# Substitutions in an antibody Fv against a sulfurtransferase

The binder covered a mostly helical surface of a sulfurtransferase from Gammaproteobacteria, where exposed hydrophobic side chains lay among charged ones, together with the adjoining loops.

Target sequence: MNEQQASTAFDRDGFLNEPADWNETLAASIAQRDGINDLTPAHWKVLLSLREHYQRHHSPPLFRHICYVFEFERHCIEHLFPSQREPWRIAGLPNPGEETKTYM

Starting heavy and light variable domains: VH: QVQLVQSGAEVKKPGSSVKVSCKASGYTFTYFDINWVRQAPGQGLEWMGRVLPILGKTDYAEKFKKRVTITADKSTSTAYMELSSLRSEDTAVYYCARDSVSINGLAYWGQGTLVTVSS VL: EIVLTQSPDFQSVTPKEKVTITCSANSAVRRIYWYQQKPDQSPKLWVHGTSNLASGVPSRFSGSGSGTDFTLTINSLEAEDAATYYCHHNREGSATFGGGTKVEIK

Structure prediction before any mutation:
């Protein structure tokens, strides 16, 4: 993807500019850029939970709650993703890093 | 509000197949498993399988896995369960049900579809 | 494969008395879900995560247990509680229901 395409679809931190453009192909593409070559069913449960939670609350959930709900191990995020930032980015949710650009 | 509306009752001959539909509304269809559960007259609940629509990934109970096919049509927000090689003991009410992502229990159920298998 | 065995199959209980329903798994599970079903109705989620009452469920109900042994309790039976109760386990790859416990008013 050239820099022009990255500017129109993603911000400089690799977050999707428009959440409505998200789909499963785009999620896999972002995951590959984040070093995750294969999104397993466990990955998908986390990603879909994040999107559903954000749709209702416009805020991040507690990741331990997601692990608990799906009977994953207590530290499931650390085993599925390098950090908590990747699942947020792969789920196509707004960049939480800027104060004026709130996920709410 | 989440709503699951199933297709109508069916009467079938032994050896034929049946395909029951489950139309979902009030939520993002592709994000949640649709489970299929049946109940023969006077009997308990029996889990048959499920599909995760975004992936088309299915899980089937061992008892049904050779005769059941569960699918999802993302464009119509509809899940389907097809049971083949019907026998009289397949007479049952067939339910679709969606889990709740926050509690992982079957919080939302369709109204049920009676399938009667008779000669 | 997880198998859930409920006990008893059937109870006829005097109003205001305590009802105890057990669900035993053939190997350890993290959580059990309970459903209430009345005749000619779809099941309703009644208890989730072993002990959390679903919305609208009266406080006379409680769920407990861990490992292989789980319990649904009605501490003072009311007429509207007459129903069949099912336990349920859900995990990656599979799910299963117990055989059910029918509760009637004596």
């Amino acid at each position: 993807m050239n820099e022009q395409q990255a500017s129109t679809a993603f911000d400089r931190d690799g977050f999707l500019n428009e959440p409505a453009d998200w789909n499963e192909t785009l999620a896999a593409s972002i995951a590959q850029r984040d070093g995750i070559n294969d999104l397993t069913p466990a990955h998908w449960k986390v990603l879909l939970s994040l999107r559903e939670h954000y749709q209702r609350h416009h805020s991040p959930p507690l990741f331990r709650h997601i692990c608990y709900v799906f009977e994953f191990e207590r530290h499931c995020i650390e085993h599925l993703f390098p950090s908590q930032r990747e699942p947020w980015r792969i789920a196509g949710l707004p960049n939480p890093g800027e104060e004026t650009k709130t996920y709410m | 509000q989440v709503q699951l509306v199933q297709s109508g009752a069916e009467v079938k001959k032994p050896g034929s197949s049946v395909k029951v539909s489950c139309k979902a509304s009030g939520y993002t269809f592709t994000y949640f498993d649709i489970n299929w559960v049946r109940q023969a007259p006077g009997q308990g609940l029996e889990w048959m399988g499920r599909v995760l629509p975004i992936l088309g990934k299915t899980d089937y109970a061992e008892k049904f896995k050779k005769r059941v096919t569960i699918t999802a049509d993302k464009s119509t927000s509809t899940a389907y369960m097809e049971l083949s090689s019907l026998r009289s003991e397949d007479t049952a009410v067939y339910y679709c049900a969606r889990d709740s992502v926050s509690i992982n229990g079957l919080a939302y159920w369709g109204q049920g579809t009676l399938v009667t298998v008779s000669s | 494969e997880i198998v859930l065995t409920q006990s008893p199959d059937f109870q006829s209980v005097t109003p205001k008395e305590k009802v105890t329903i057990t669900c035993s798994a053939n190997s350890a599970v993290r959580r059990i879900y309970w459903y209430q079903q009345k005749p000619d109705q779809s099941p309703k989620l009644w208890v989730h995560g072993t002990s959390n009452l679903a919305s609208g469920v009266p406080s006379r109900f409680s769920g407990s247990g861990s490992g292989t042994d789980f319990t649904l309790t009605i501490n003072s039976l009311e007429a509207e509680d007459a129903a069949t109760y099912y336990c349920h386990h859900n995990r990656e790859g599979s799910a299963t229901f117990g055989g059910g416990t029918k509760v009637e008013i004596k």

All structures, and every gain, loss or tie described here, were computational estimates rather than measurements. Numbering runs sequentially along each chain and follows no antibody scheme. Binder residues are labelled heavy or light. Each design was made from, and compared with, the best one so far, called the reference.

## Design 1: heavy L52F

In the heavy L52F variant, the predicted interaction with the target was greatly weakened. Heavy Leu52, in CDR-H2, had rested against target Leu48. With phenylalanine, the binder could not be placed reliably, so there were no new contacts to read. A rigid aromatic ring may have been too bulky for this spot. The starting design remained the reference.

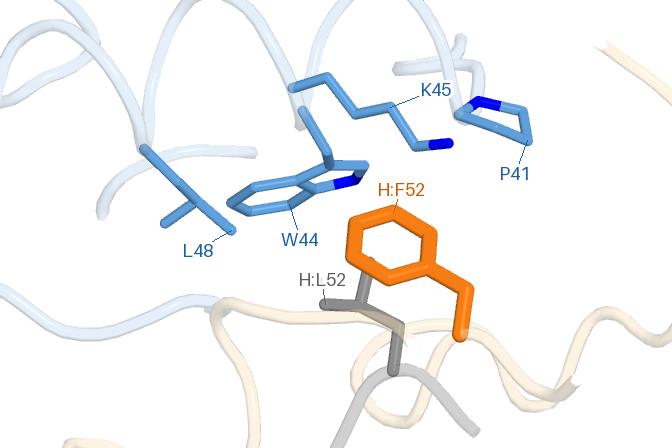
Heavy L52F, with the old side chain in gray, the new one in orange, and target Pro41, Trp44, Lys45 and Leu48 in blue. Throughout, dashed lines are the polar contacts of just the one model drawn; only those that persist from model to model count as bonds in the text.

## Design 2: light R30K

Light R30K amounted to a neutral change in predicted binding. Light Arg30, in CDR-L1, had lain against target Glu71 and hydrogen-bonded to the backbones of target Glu71 and Phe72. Lysine kept all but the Phe72 bond, suggesting that either long, positive side chain suited this acidic loop. Arginine was retained.

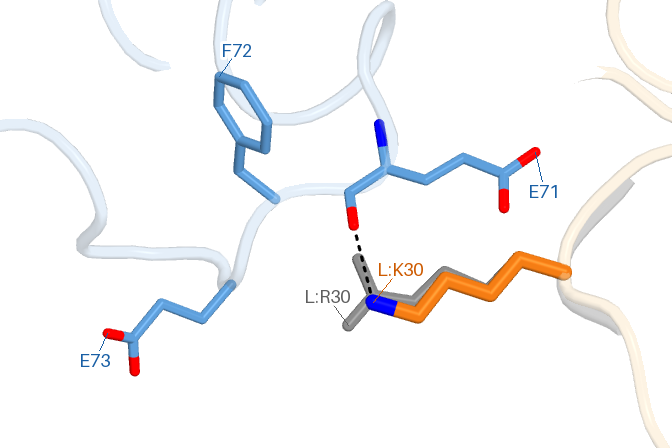
Light R30K beside target Glu71, Phe72 and Glu73.

## Design 3: heavy D33N

As a result of heavy D33N, much of the predicted affinity was lost. Heavy Asp33, in CDR-H1, had formed a salt bridge with target Lys45, and the asparagine variant gave no trustworthy binding arrangement. Because asparagine has nearly the same shape but no charge, the charge pair was probably an anchor. The substitution was dropped.

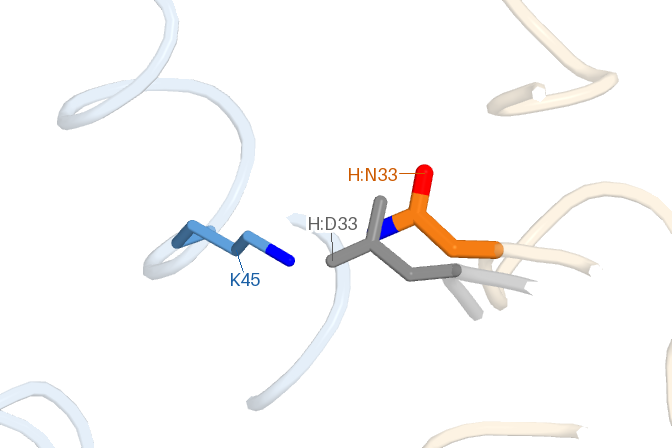
Heavy D33N with target Lys45.

## Design 4: heavy L52M

Heavy L52M was logged as likely tighter than the reference in the predictions. Where leucine had touched target Leu48, methionine lay against target Pro41, Trp44 and Lys45. Its flexible, unbranched chain presumably followed the helix surface in a way that leucine and phenylalanine could not.

Heavy Leu55 also gained contact with target Pro41. Heavy Thr28 lost its hydrogen bond to target Gln55, and heavy Ile54 and Val101 lost contact with target Trp22 and Ser49, respectively. This design became the reference.

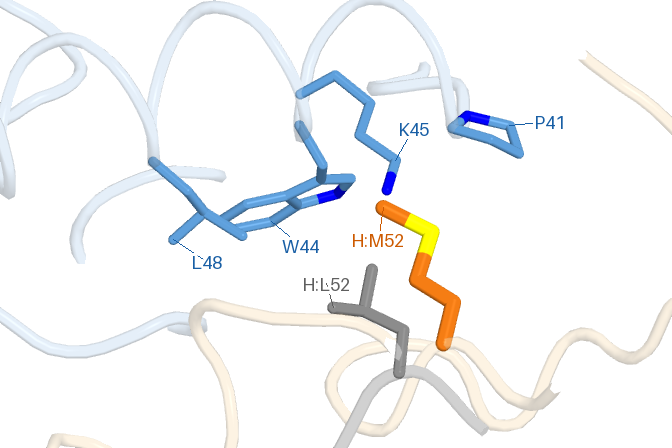
Heavy L52M among target Pro41, Trp44, Lys45 and Leu48.

## Design 5: heavy Y31F

With heavy Y31F, the computed affinity fell. The CDR-H1 ring still met target Leu48, Arg51 and Glu52, but removing the hydroxyl removed the hydrogen bond to Arg51. Renewed contact between heavy Val101 and target Ser49 did not compensate. A wholly nonpolar ring seemed less suited to these charged surroundings, and tyrosine stayed.

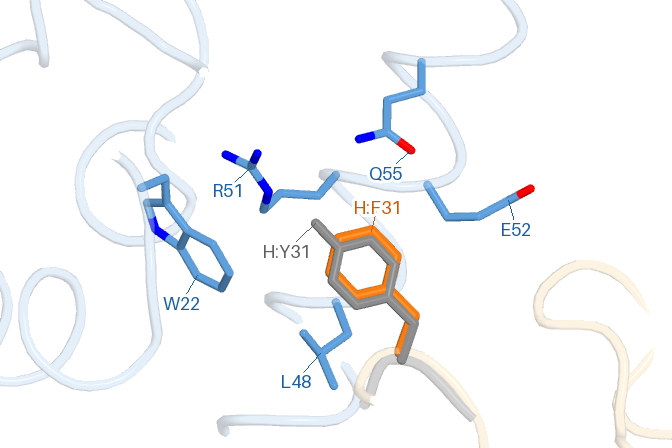
Heavy Y31F near target Leu48, Arg51 and Glu52.

## Design 6: heavy V101L

The heavy V101L variant showed better predicted binding. Heavy Val101, in CDR-H3, had touched only target Glu52, whereas leucine also reached target Leu48, Ser49 and Phe70. The longer side chain probably buried more hydrophobic surface, outweighing the loss of a hydrogen bond from light Arg31 to the backbone of target Tyr68. The substitution was carried forward with heavy L52M.

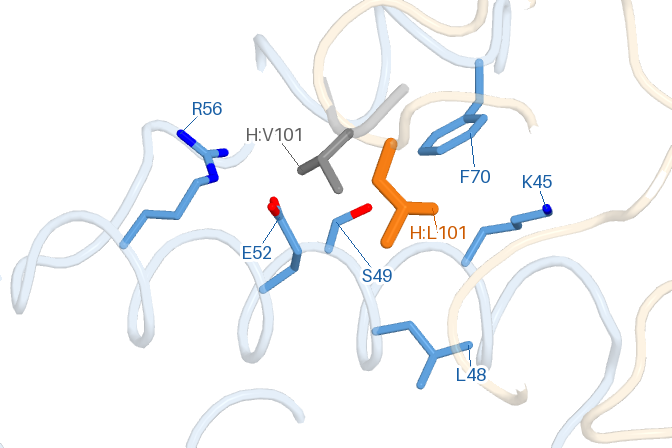
Heavy V101L with target Leu48, Ser49, Glu52 and Phe70.

## Design 7: heavy M52N

In the heavy M52N variant, the modelled interaction was much weaker. Methionine had covered target Pro41, Trp44 and Lys45, while asparagine yielded no dependable model of the complex. A short polar amide was probably a poor partner for two rings and the hydrocarbon stem of a lysine. The reference was unchanged.

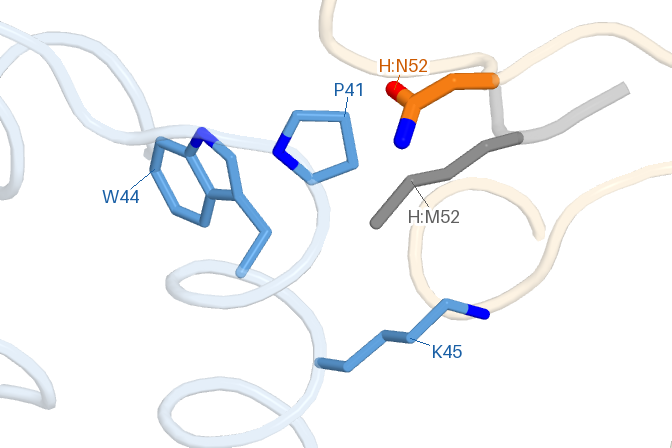
Heavy M52N beside target Pro41, Trp44 and Lys45.

## Design 8: heavy L55R

The predicted result for heavy L55R was a setback. Heavy Leu55, in CDR-H2, had contacted both target Pro41 and Trp44, and arginine kept only Trp44. Although light Arg31 regained its bond to the backbone of target Tyr68, a charged side chain apparently served this hydrophobic patch less well. Leucine was kept.

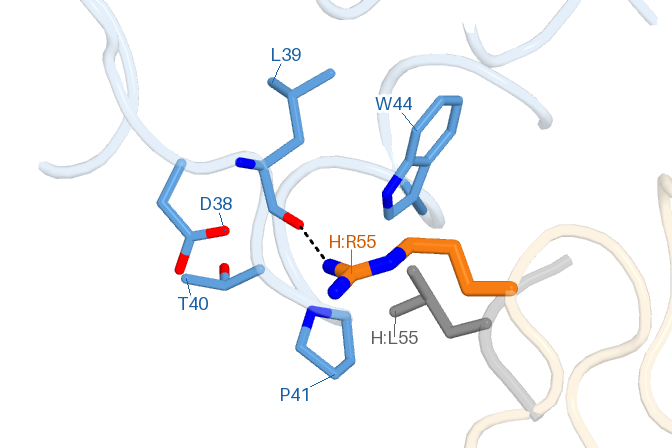
Heavy L55R near target Thr40, Pro41 and Trp44.

## Design 9: heavy S102L

As a result of heavy S102L, predicted affinity was gained. Heavy Ser102, in CDR-H3, had only grazed target Arg56, His65 and Val69 in the reference. Leucine settled against target Ser49, His53, Pro61 and Ile66, plausibly filling a partly hydrophobic space that serine had left empty. Light Arg30 also gained a hydrogen bond to the backbone of target Cys67. The reference now carried heavy L52M+V101L+S102L.

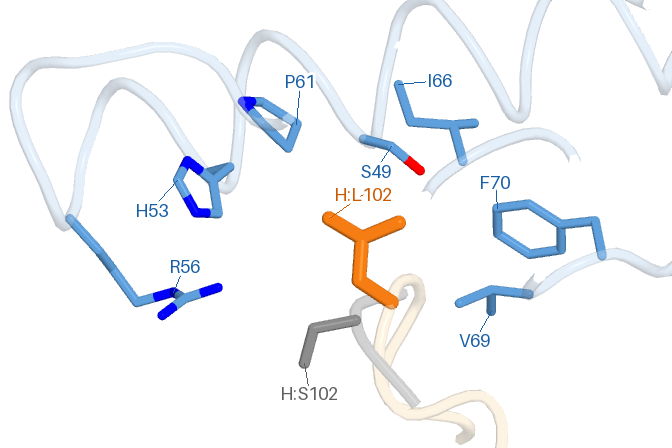
Heavy S102L among target Ser49, His53, Pro61 and Ile66.

## Design 10: heavy L101I

Heavy L101I was computed as likely far looser than the reference. In that reference, heavy Leu101 lay against target Leu48 and Glu52. Isoleucine kept Glu52 but exchanged Leu48 for Ser49. A salt bridge from heavy Asp99 to target Lys45 disappeared, as did the bond from light Arg30 to target Cys67.

The two side chains are isomers, so shape was the probable cause. Like the original valine, isoleucine branches next to the backbone, and neither reached target Leu48. Leucine stayed.

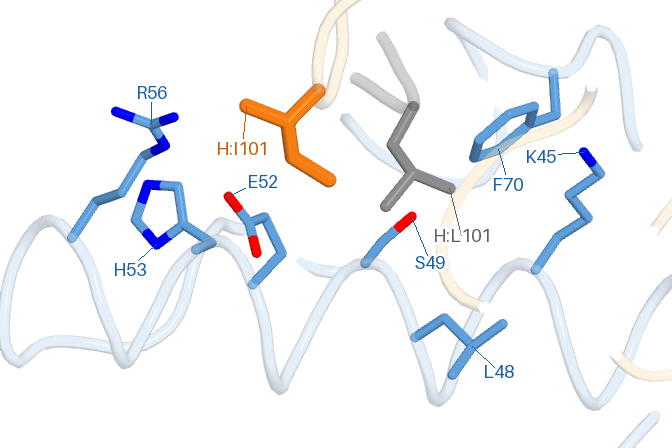
Heavy L101I with target Lys45, Leu48, Ser49 and Glu52.

## Design 11: heavy L102F

With heavy L102F, the expected affinity fell sharply. Phenylalanine kept leucine's contacts with target Ser49, His53 and Ile66 but touched His65 in place of Pro61. Light Arg31 gained its bond to target Tyr68, and light Arg30 lost its bond to target Cys67. These modest shifts did not explain so large a drop, though the ring may have fitted the space poorly. The design was set aside.

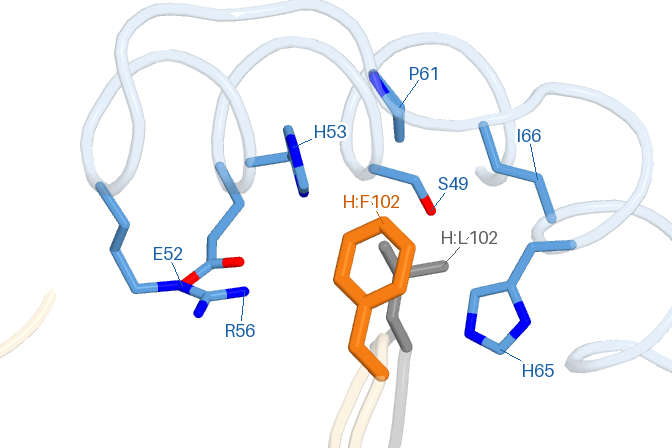
Heavy L102F near target His53, Pro61, His65 and Ile66.

## Design 12: heavy M52N

The heavy M52N variant, this time built on the reference containing heavy Leu102, showed much poorer predicted binding. Asparagine made no lasting contact with the target, giving up methionine's hold on target Pro41, Trp44 and Lys45. This supported the inference that the position needed both reach and nonpolar character. Methionine was retained.

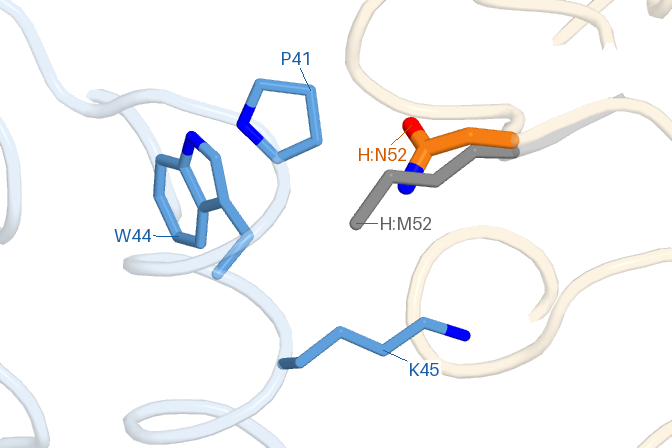
Heavy M52N with target Pro41, Trp44 and Lys45.

## Design 13: heavy L101Y

In the heavy L101Y variant, the predicted interaction was weakened. Tyrosine kept target Glu52 but left Leu48 for His53 and Arg56, forming a hydrogen bond to His53. Neighbouring heavy Leu102 moved from target His53 to His65. Light Arg30 lost its interactions with target Cys67 and Tyr68, while light Arg30 and Arg31 gained bonds to the backbones of target Glu71 and Tyr68, respectively.

The new polar contacts apparently did not repay the disturbed hydrophobic packing, and the reference stood.

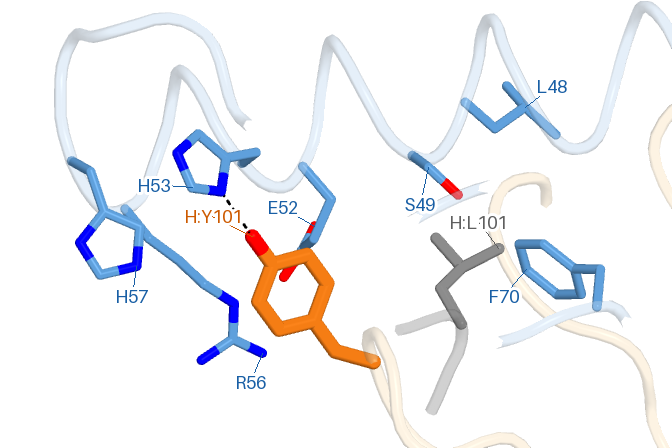
Heavy L101Y beside target Leu48, Glu52, His53 and Arg56.

## Design 14: heavy Y31H

Heavy Y31H came out as a neutral change in modelled binding. Histidine preserved the contacts that tyrosine now made with target Trp22 and Leu48, but not its hydrogen bond to target Arg51. That bond was therefore dispensable in this reference. Ring polarity might explain why histidine was tolerated and phenylalanine was not, although they were tried on different references. Tyrosine was kept.

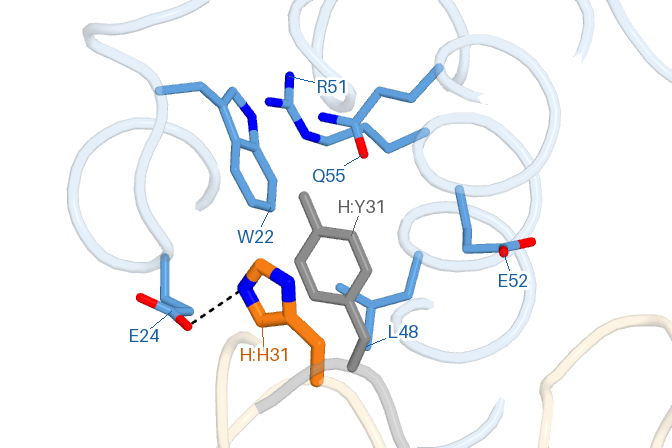
Heavy Y31H near target Trp22, Leu48 and Arg51.

## Design 15: heavy L101P

As a result of heavy L101P, computed affinity was lost. Proline touched target Glu52 and Arg56, giving up leucine's contact with target Leu48. The salt bridge from heavy Asp99 to target Lys45 and the bond from light Arg30 to target Cys67 were also lost. Proline's short ring and constrained backbone may have reshaped CDR-H3. It was not adopted.

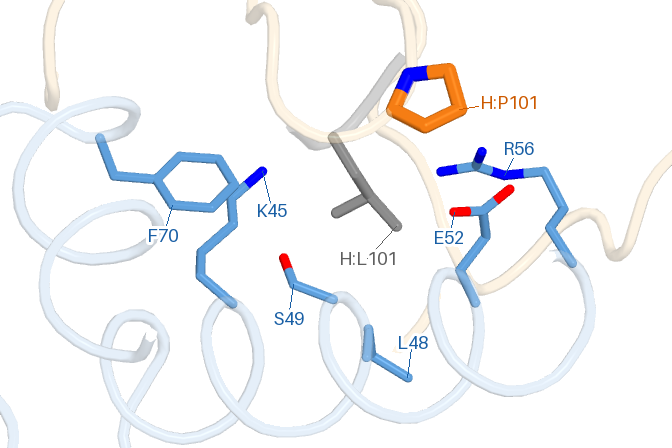
Heavy L101P with target Lys45, Leu48, Glu52 and Arg56.

## Design 16: heavy L102Y

The prediction logged for heavy L102Y was a binder likely much looser than the reference. Tyrosine touched only target His65, abandoning leucine's contacts with target Ser49, His53, Pro61 and Ile66. Light Arg31 gained a bond to the backbone of target Tyr68 and a salt bridge with target Glu71, while light Arg30 lost its bond to target Cys67. Together with the phenylalanine result, this suggested a space ill suited to large aromatic rings. Leucine remained.

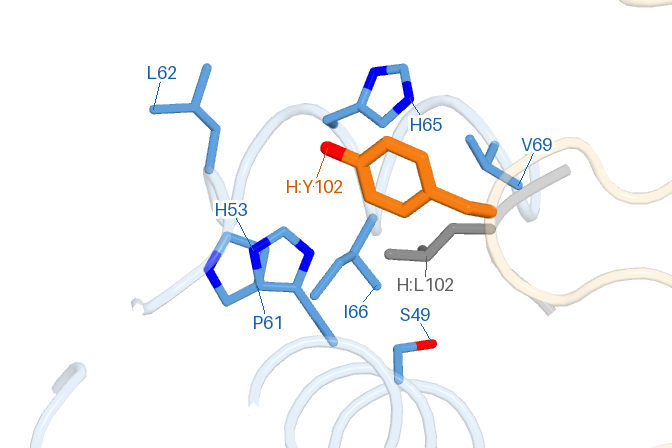
Heavy L102Y among target His53, Pro61, His65 and Ile66.

## Design 17: heavy A107E

With heavy A107E, the predicted affinity rose. Neither alanine nor glutamate at this position near the base of CDR-H3 made a persistent contact with the target, and the only change elsewhere was the loss of the bond from light Arg30 to target Cys67. The contacts did not explain the gain, though an effect on loop shape or overall charge was possible. The substitution was carried forward.

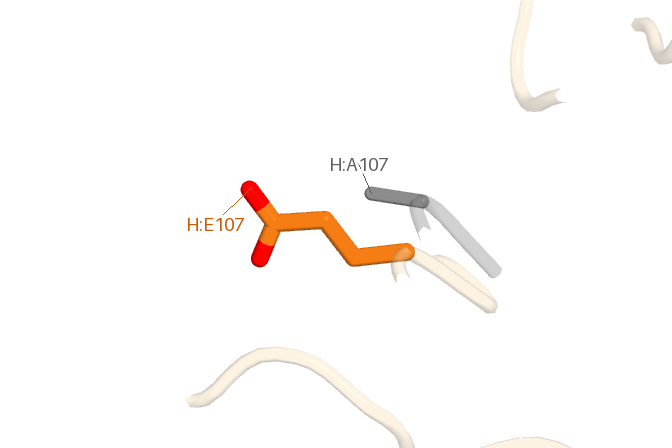
Heavy A107E, with no target residue close enough to be drawn.

## Heavy L52M+V101L+S102L+A107E

The best design overall combined these four substitutions. Its predicted binding was far better than that of the start, and its interface was modelled with confidence.

Final sequences: VH: QVQLVQSGAEVKKPGSSVKVSCKASGYTFTYFDINWVRQAPGQGLEWMGRVMPILGKTDYAEKFKKRVTITADKSTSTAYMELSSLRSEDTAVYYCARDSLLINGLEYWGQGTLVTVSS VL: EIVLTQSPDFQSVTPKEKVTITCSANSAVRRIYWYQQKPDQSPKLWVHGTSNLASGVPSRFSGSGSGTDFTLTINSLEAEDAATYYCHHNREGSATFGGGTKVEIK

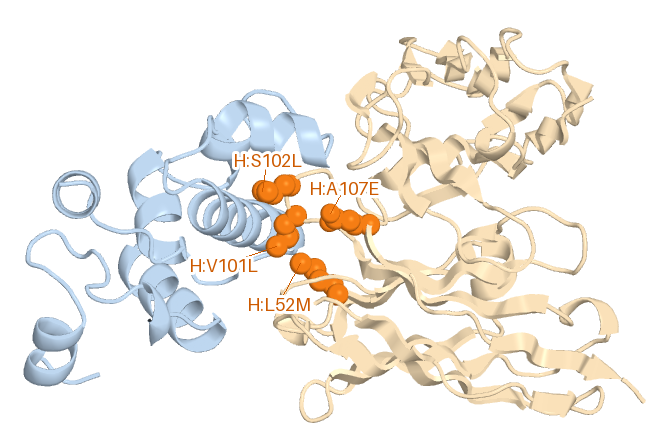
The whole final complex, with the target in pale blue, the binder in pale orange and the side chains that differ from the start as orange spheres.

## What the predictions favored on this target

The predictions favored aliphatic side chains of the appropriate shape along the target's helical face. Target Pro41 and Trp44 were best served by flexible heavy Met52 and by heavy Leu55. Heavy Leu101 covered target Leu48 and Glu52. Leucine was also preferred at heavy position 102, although its partners varied between models and ended as target Glu52, His53 and Arg56.

Polar contacts accompanied this packing. Heavy Asp33 and Asp99 both paired with target Lys45, and the charge on heavy Asp33 appeared essential. Heavy position 31 accepted a polar ring, either tyrosine or histidine, and light position 30 accepted arginine or lysine beside target Glu71. Glutamate was favored over alanine at heavy position 107 without any steady contact.

On the heavy chain, the predictions argued most strongly against asparagine at 33, phenylalanine or asparagine at 52, isoleucine at 101, and phenylalanine or tyrosine at 102. They also disfavored phenylalanine at 31, arginine at 55, and tyrosine or proline at 101. Extra reach helped at positions 52, 101 and 102 when it came from methionine or leucine, whereas every aromatic ring tried there lowered predicted binding.